# Redesigning a minibinder against a DUF1905 protein

Our target was a DUF1905 domain-containing protein from the Parcubacteria group.

Target sequence: MKSFEVKGKVWRYQGEGAWHFVYVPKDLSQRIKDATRNKKKVGFHFVKVKATIGKTSWNTTLFPTKDGPYLIAIKADVRHKENIAEGDAVKIDCKLL

Starting binder: SEEEVVEERFRELKKIIRRATGSEDYELDSFLRSMLYNGMSADRLEEAVESIIASHRRRRRKFSFYAVQMALIFRYEEHVDEEERHQ

Predicted starting complex, target first:
Amino acid sequence: MKSFEVKGKVWRYQGEGAWHFVYVPKDLSQRIKDATRNKKKVGFHFVKVKATIGKTSWNTTLFPTKDGPYLIAIKADVRHKENIAEGDAVKIDCKLL
Amino acid sequence: SEEEVVEERFRELKKIIRRATGSEDYELDSFLRSMLYNGMSADRLEEAVESIIASHRRRRRKFSFYAVQMALIFRYEEHVDEEERHQ
């Protein structure tokens, strides 16, 4: 696995910062973990990707959650360039770094 | 070794948190250690943790793993943007 596609609904964290996220589905998250697992590290497993929505690409990290799905943050400049708002369905193409 | 450097910085983070909160949280410790091993700058992580502690004190909020995790994600993404502009 060198790349994968994430489809999901954009949601906004209601706490400090007002960041926007998409969940990586649990099954896909497990496949990503298996493809990138480092047996020497314990705890949470972070994955660096180059993400693309439409014509805009950026580097980001898939942040693990306790329950299995990764989080992918969509920063404000990407949202402005691609006219993305809370509640929108998006397709994110990711390449493993 | 890189592992010795990471562990030393992690021990410093633990001291900061313990001094500020009076307790230990093993899940938070595991998350912070994982961030260091996954390449988050120790200087930036310490700065972020200190800022989160100050914010929680001002609001008299109890430290929670979820709130700290989300705040760290925000700060990590901000610093990645800065590094990309300088590279």

Every structure and binding effect you'll hear about was computed, and none was measured.

## 1. S30→A

With S30→A applied, predicted binding was roughly maintained. S30, on binder helix 2, had only grazed target G43 and F44, so its hydroxyl probably contributed little. The candidate could not be placed confidently, which left alanine's contacts unknown. The starting design remained the template, our best design so far.

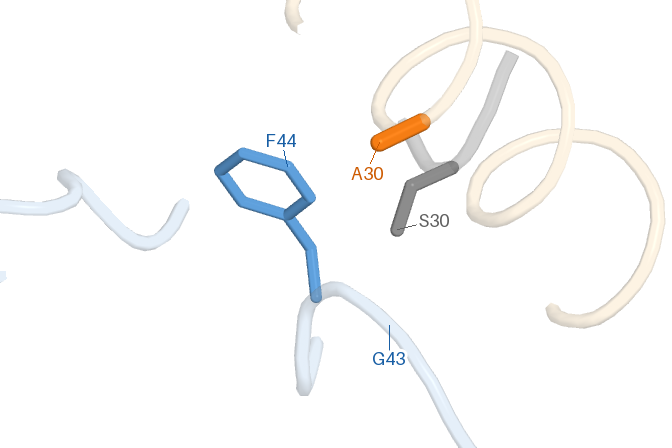
S30→A beside target G43 and F44, with the old side chain gray, the new one orange and target residues blue. Throughout, dashed lines are the polar contacts of just the one model drawn; a bond that most other predictions lack is treated as absent in the text.

## 2. E27→R/A71→D

The binder bearing E27→R/A71→D was predicted to engage the target more tightly than the template. On helix 2, E27 had formed a salt bridge with target K66, whereas arginine merely brushed target F44. On helix 4, A71 had lacked a steady partner, and aspartate just reached target Y13. Binder R75 also gained a salt bridge with target E16, perhaps offsetting the lost one. We can't credit either substitution alone, and both entered the template.

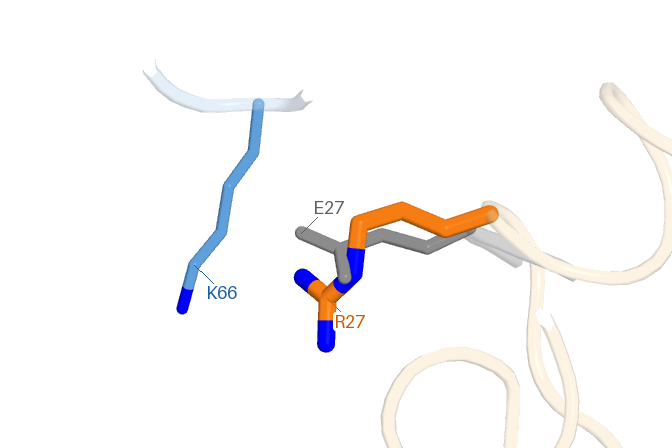
E27→R with target K66.

## 3. F65→D/F74→H

The F65→D/F74→H candidate was expected to be far less able to bind. On helix 4, F65 had rested against target F44, and F74 against target G17 and W19. No reliable pose emerged, but making these hydrophobic contacts charged or polar plausibly weakened the packing. The template stayed.

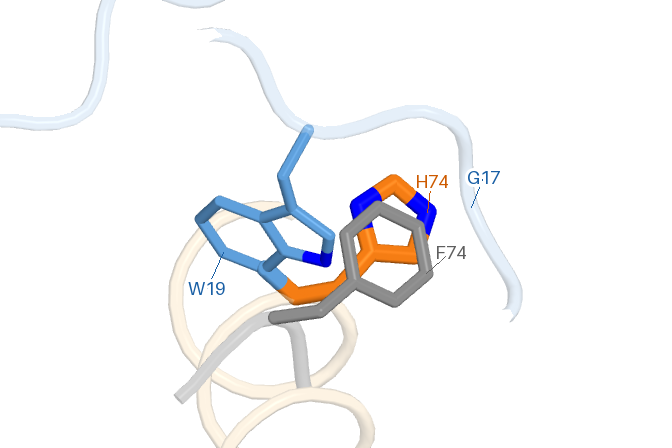
F74→H beside target G17 and W19.

## 4. E77→R/E84→Q

So here was the deal with E77→R/E84→Q: predicted binding was far worse. On helix 4, E77 had hydrogen-bonded to target T60 while lying against target W19, F63 and A73, and E84 had paired with target K75. The new contacts were uncertain. Reversing one charge and erasing another probably suited this lysine-bearing surface poorly, and neither substitution was kept.

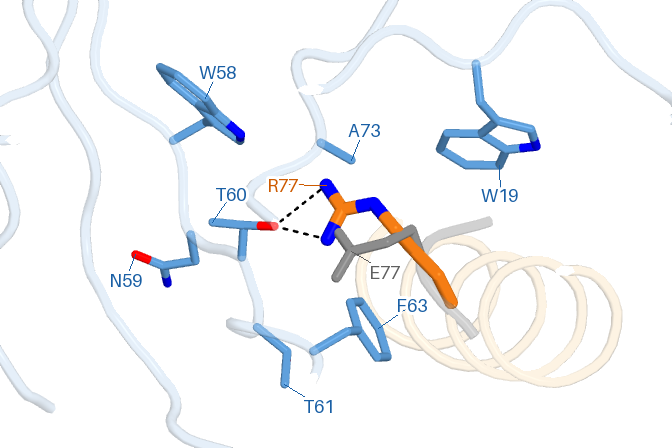
E77→R among target residues including W19, T60, F63 and A73.

## 5. Y76→F

With Y76→F applied, modelled binding was reduced, so the template kept its tyrosine. That helix 4 residue had packed against target F46 and F63. Phenylalanine preserved the ring, suggesting that the hydroxyl mattered. The old contacts didn't show why, and the new ones couldn't be assigned.

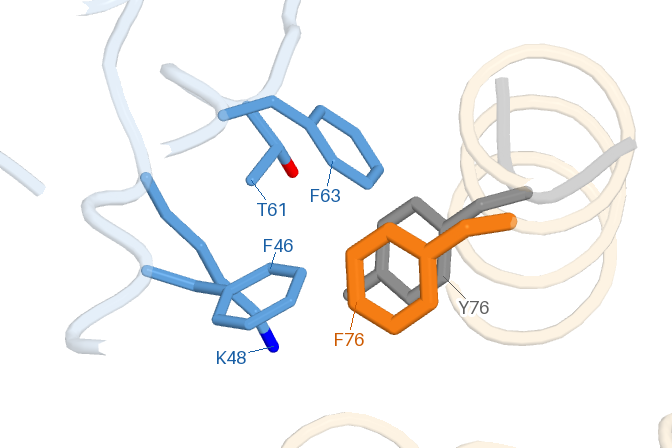
Y76→F with target F46, K48, T61 and F63.

## 6. E77→G

The binder bearing E77→G was predicted to hold the target far less tightly than the template, and was dropped. Notice that this time E77 changed alone. The pose was uncertain, but glycine had no side chain to bond with target T60 or cover W19, F63 and A73, and it may have loosened the helix. Taken with the arginine candidate, this suggested that glutamate's reach and hydrogen bonding both suited the site.

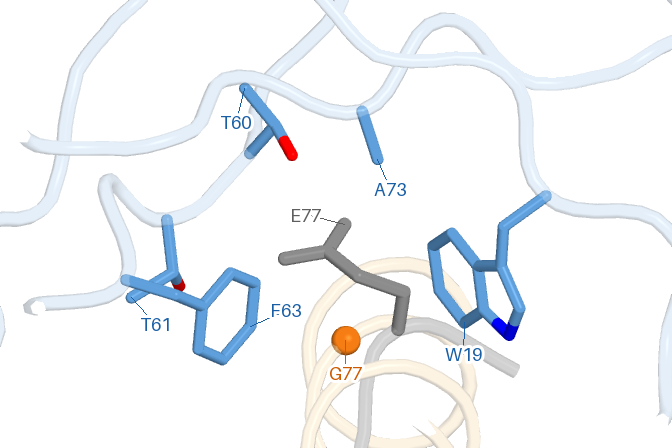
E77→G with target W19, T60, T61, F63 and A73.

## 7. Q69→H/E84→R

The Q69→H/E84→R candidate was computed to be less able to bind. On helix 4, Q69 had hydrogen-bonded to the backbone of target P64, and E84 had formed a salt bridge with target K75. Without a dependable pose, we can only infer that histidine missed that backbone or that arginine repelled the lysine. The template was unchanged.

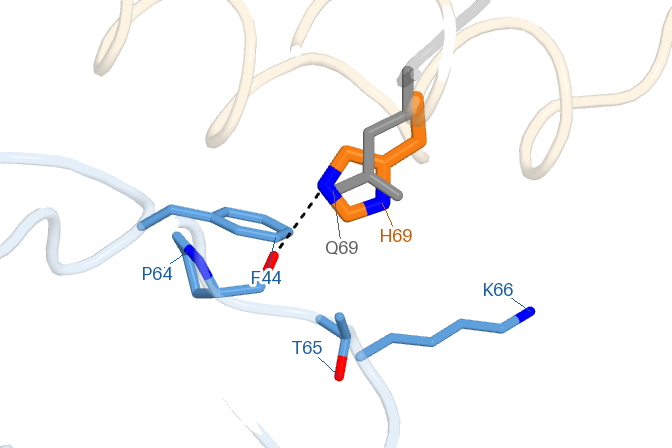
Q69→H near target F44, P64, T65 and K66.

## 8. A67→G/M70→L

Here was the story with A67→G/M70→L: it was predicted to bind better. On helix 4, leucine kept methionine's contacts with target W11, Y13 and F21, but not L71. Glycine lightly touched target Y13, where alanine had made no steady contact.

Elsewhere, binder F31 reached target F63, binder Y66 hydrogen-bonded to target Y23, and binder D71 met target G15. Binder F74, E77 and D81 lost contacts with target G17, W19 and K75, respectively. Perhaps the more compact pair let the helix settle differently against the aromatic patch. Both went into the template.

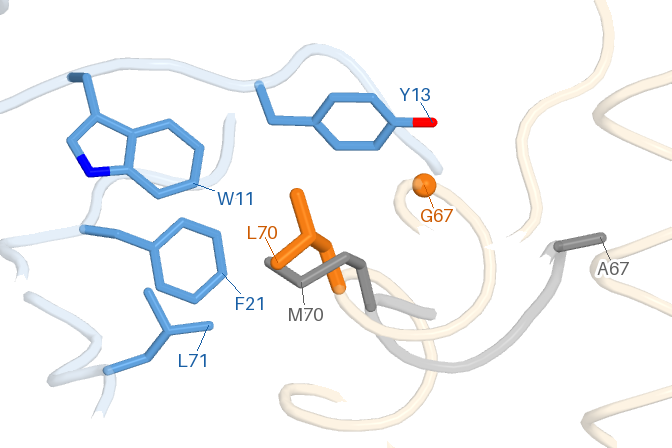
A67→G/M70→L with target W11, Y13, F21 and L71.

## 9. L28→F/Q69→N

With L28→F/Q69→N applied, predicted binding was sharply reduced, and neither was retained. L28 on helix 2 had no steady target partner, while Q69 had bonded to the backbone of target P64. The new arrangement was unresolved. Asparagine may have been too short for that bond, or phenylalanine may have crowded the binder's own fold.

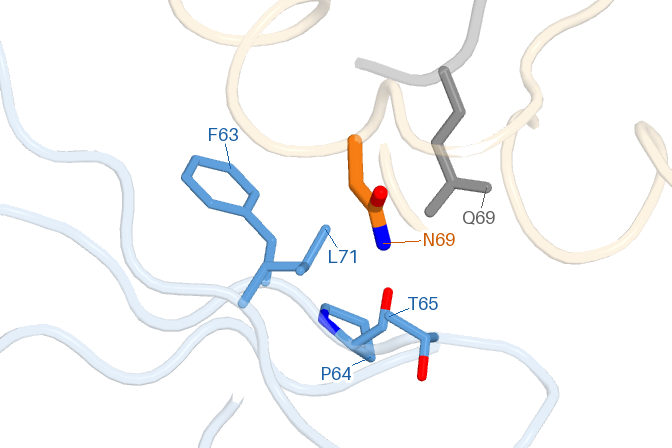
Q69→N laid onto the template's pose, with target F63, P64, T65 and L71.

## 10. L70→T/R75→E

The binder bearing L70→T/R75→E was modelled as engaging less tightly than the template. Threonine kept leucine's contacts with target Y13 and F21 but exchanged W11 for W19. Glutamate at binder position 75 lost the salt bridge to target E16 and found no steady replacement.

Binder R59, F65 and Y66 gained packing, but Y66 lost its bond to target Y23, and binder D71 let go of target G15 and E16. Like charges, or a small polar residue against aromatic rings, could explain the decline. The template stood.

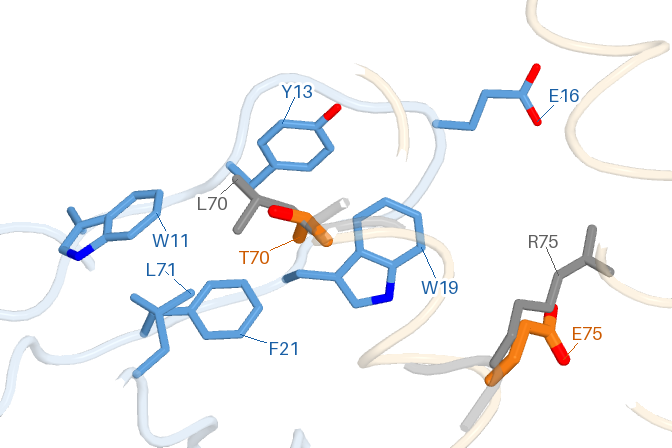
L70→T/R75→E with target residues including W11, Y13, E16, W19 and F21.

## 11. N38→F

N38→F was expected to leave the binder better able to bind, and it joined the template. On helix 2, asparagine had bonded to the backbone of target F44 and touched F46. Phenylalanine gave up that bond and lay against target H45 and F46, so this aromatic loop apparently favored another ring.

Binder R33 and R59 gained hydrogen bonds to the target backbone at K41 and Q14, and binder F65 met target F44. Meanwhile, the contacts that binder F31, Y66 and D71 had gained in candidate 8 disappeared.

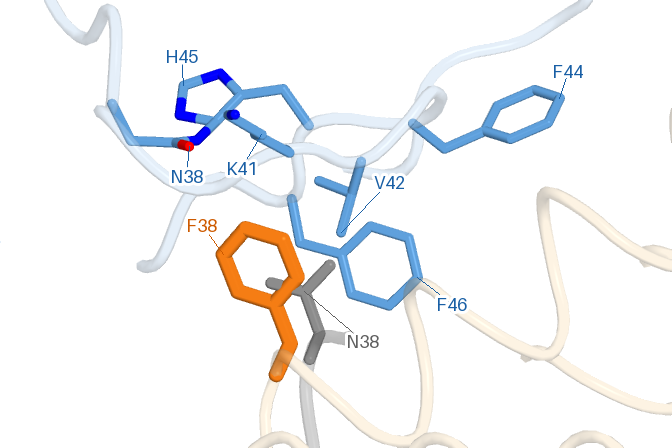
Binder N38→F with target residues including F44, H45 and F46.

## 12. S30→H/R59→L

So what about S30→H/R59→L? It was predicted to bind far worse, and was set aside. By now, binder S30 sat against target F44, while R59 on helix 3 touched target G15 and bonded to the backbone of target Q14. Neither replacement could be located reliably. Histidine may have crowded the loop, and leucine's side chain could not supply that hydrogen bond.

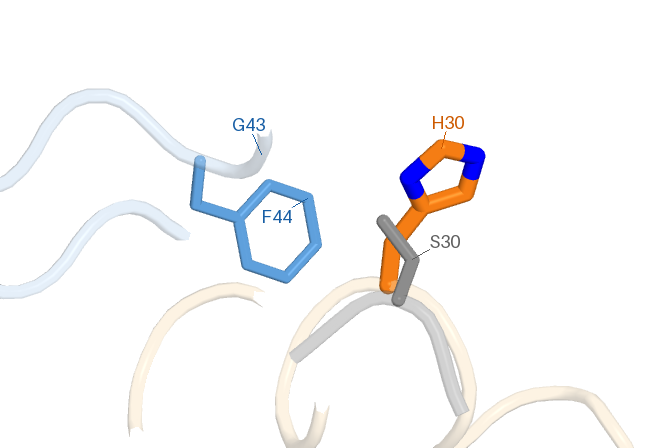
S30→H beside target G43 and F44.

## 13. V80→E

With V80→E applied, computed binding was enhanced. Valine on helix 4 had only skimmed target K48, but the longer, negatively charged glutamate formed a salt bridge with it, the likely source of the gain. Binder E84 also acquired a hydrogen bond to target N59, while binder R59 lost its bond to target Q14. This candidate became the template.

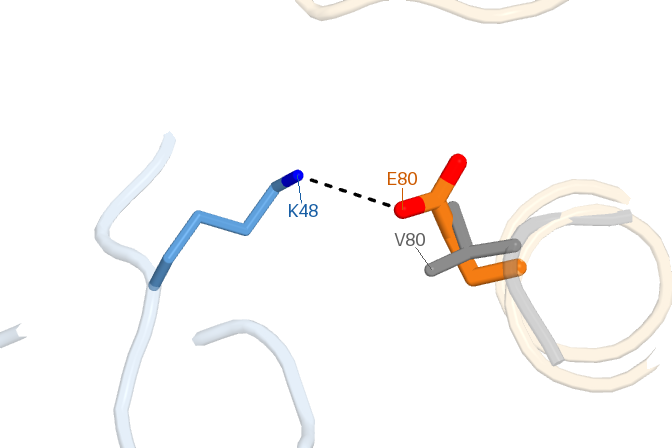
V80→E with target K48.

## 14. Y66→F/I73→H

The binder bearing Y66→F/I73→H was predicted to grip far less tightly than the template, and went no further. On helix 4, Y66 had leaned on target K66, and I73 on target F21 and F63. Polar histidine may have fitted poorly against those rings, but with no trustworthy pose, and the tyrosine hydroxyl also gone, the cause stayed open.

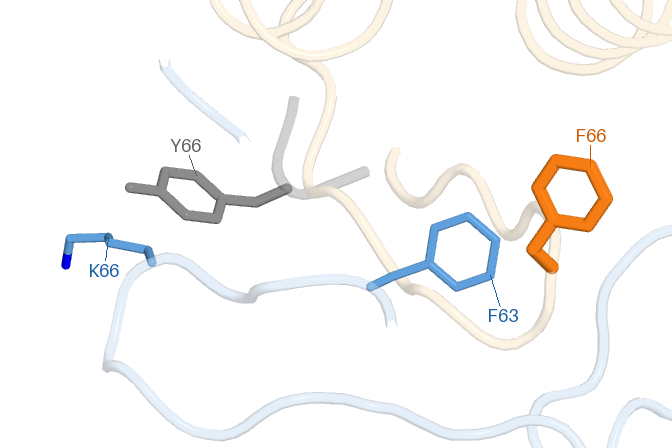
Y66→F laid onto the template's pose, with target F63 and K66.

## 15. S34→E/I73→V

The S34→E/I73→V candidate was expected to be much less able to bind, so the template held. S34 on helix 2 had nestled against target F44 and F46, bonding to the F44 backbone. Glutamate may have been too large there, while valine may have fallen short of target F21 and F63. The pose was too uncertain to tell.

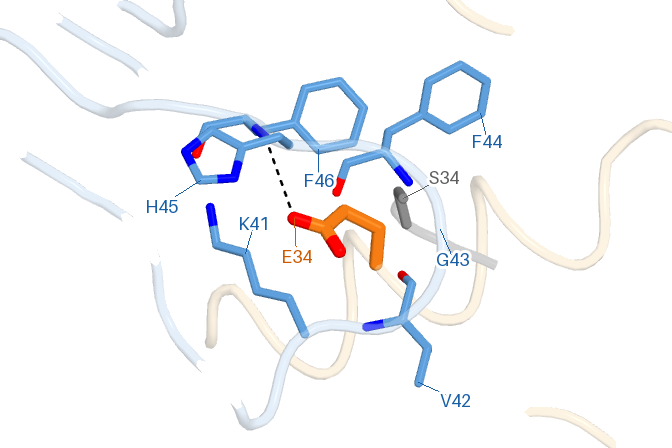
S34→E beside the target loop from K41 to F46.

## 16. F74→G

Here was the deal with F74→G: predicted binding was better, and the substitution was kept. Phenylalanine on helix 4 had packed against target W19, which glycine hardly touched. However, binder E77 now packed against that tryptophan, while losing a hydrogen bond to the backbone of target T61. Removing the ring may have given target W19 room to settle against the helix.

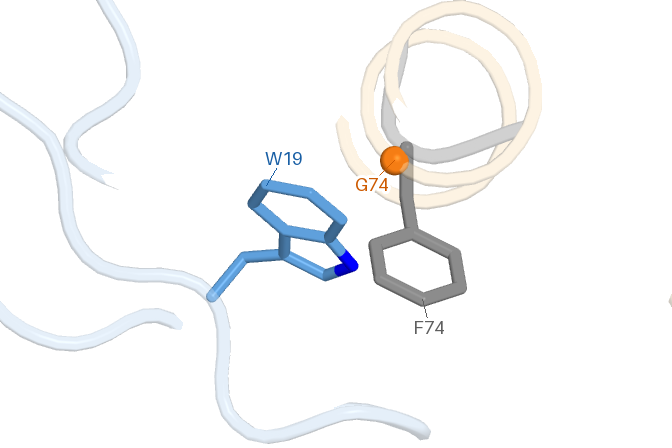
F74→G beside target W19.

## What this target wanted

That candidate was our overall best, predicted to bind far better than the start. It carried E27→R/N38→F/A67→G/M70→L/A71→D/F74→G/V80→E.

Final binder: SEEEVVEERFRELKKIIRRATGSEDYRLDSFLRSMLYFGMSADRLEEAVESIIASHRRRRRKFSFYGVQLDLIGRYEEHEDEEERHQ

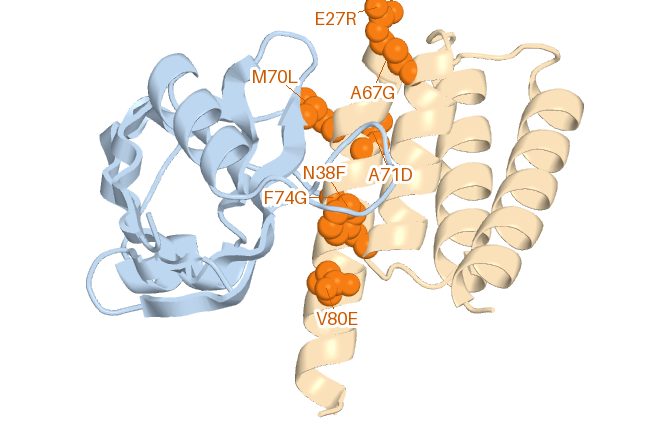
The final complex, with the target pale blue, the binder pale orange and side chains that differ from the start as orange spheres.

So what should you take home? On helix 2, the predictions favored hydrophobic F31, M35 and F38 against the target loop around F44 and F46, alongside small serines at 30 and 34, the latter bonding to the backbone.

On helix 4, they favored aliphatic L70 and I73 against the target's aromatic strands, F65 against target F44, and glutamine at 69 to reach the backbone of target P64. Binder E77, bonded to target T60, had the strongest support from a lone substitution. Tyrosine was preferred at 76, perhaps because its hydroxyl could bond to target K48, a partner it had in the final complex. Charges were complementary, with binder R75, E80 and D81 meeting target E16, K48 and K75, respectively.

The predictions disfavored candidates that reversed paired charges, enlarged those serines or put polar residues at binder positions 65, 70 or 73, although those lessons came from combined substitutions. And bulk wasn't always rewarded: at binder position 74, beside target W19, they favored glycine over phenylalanine.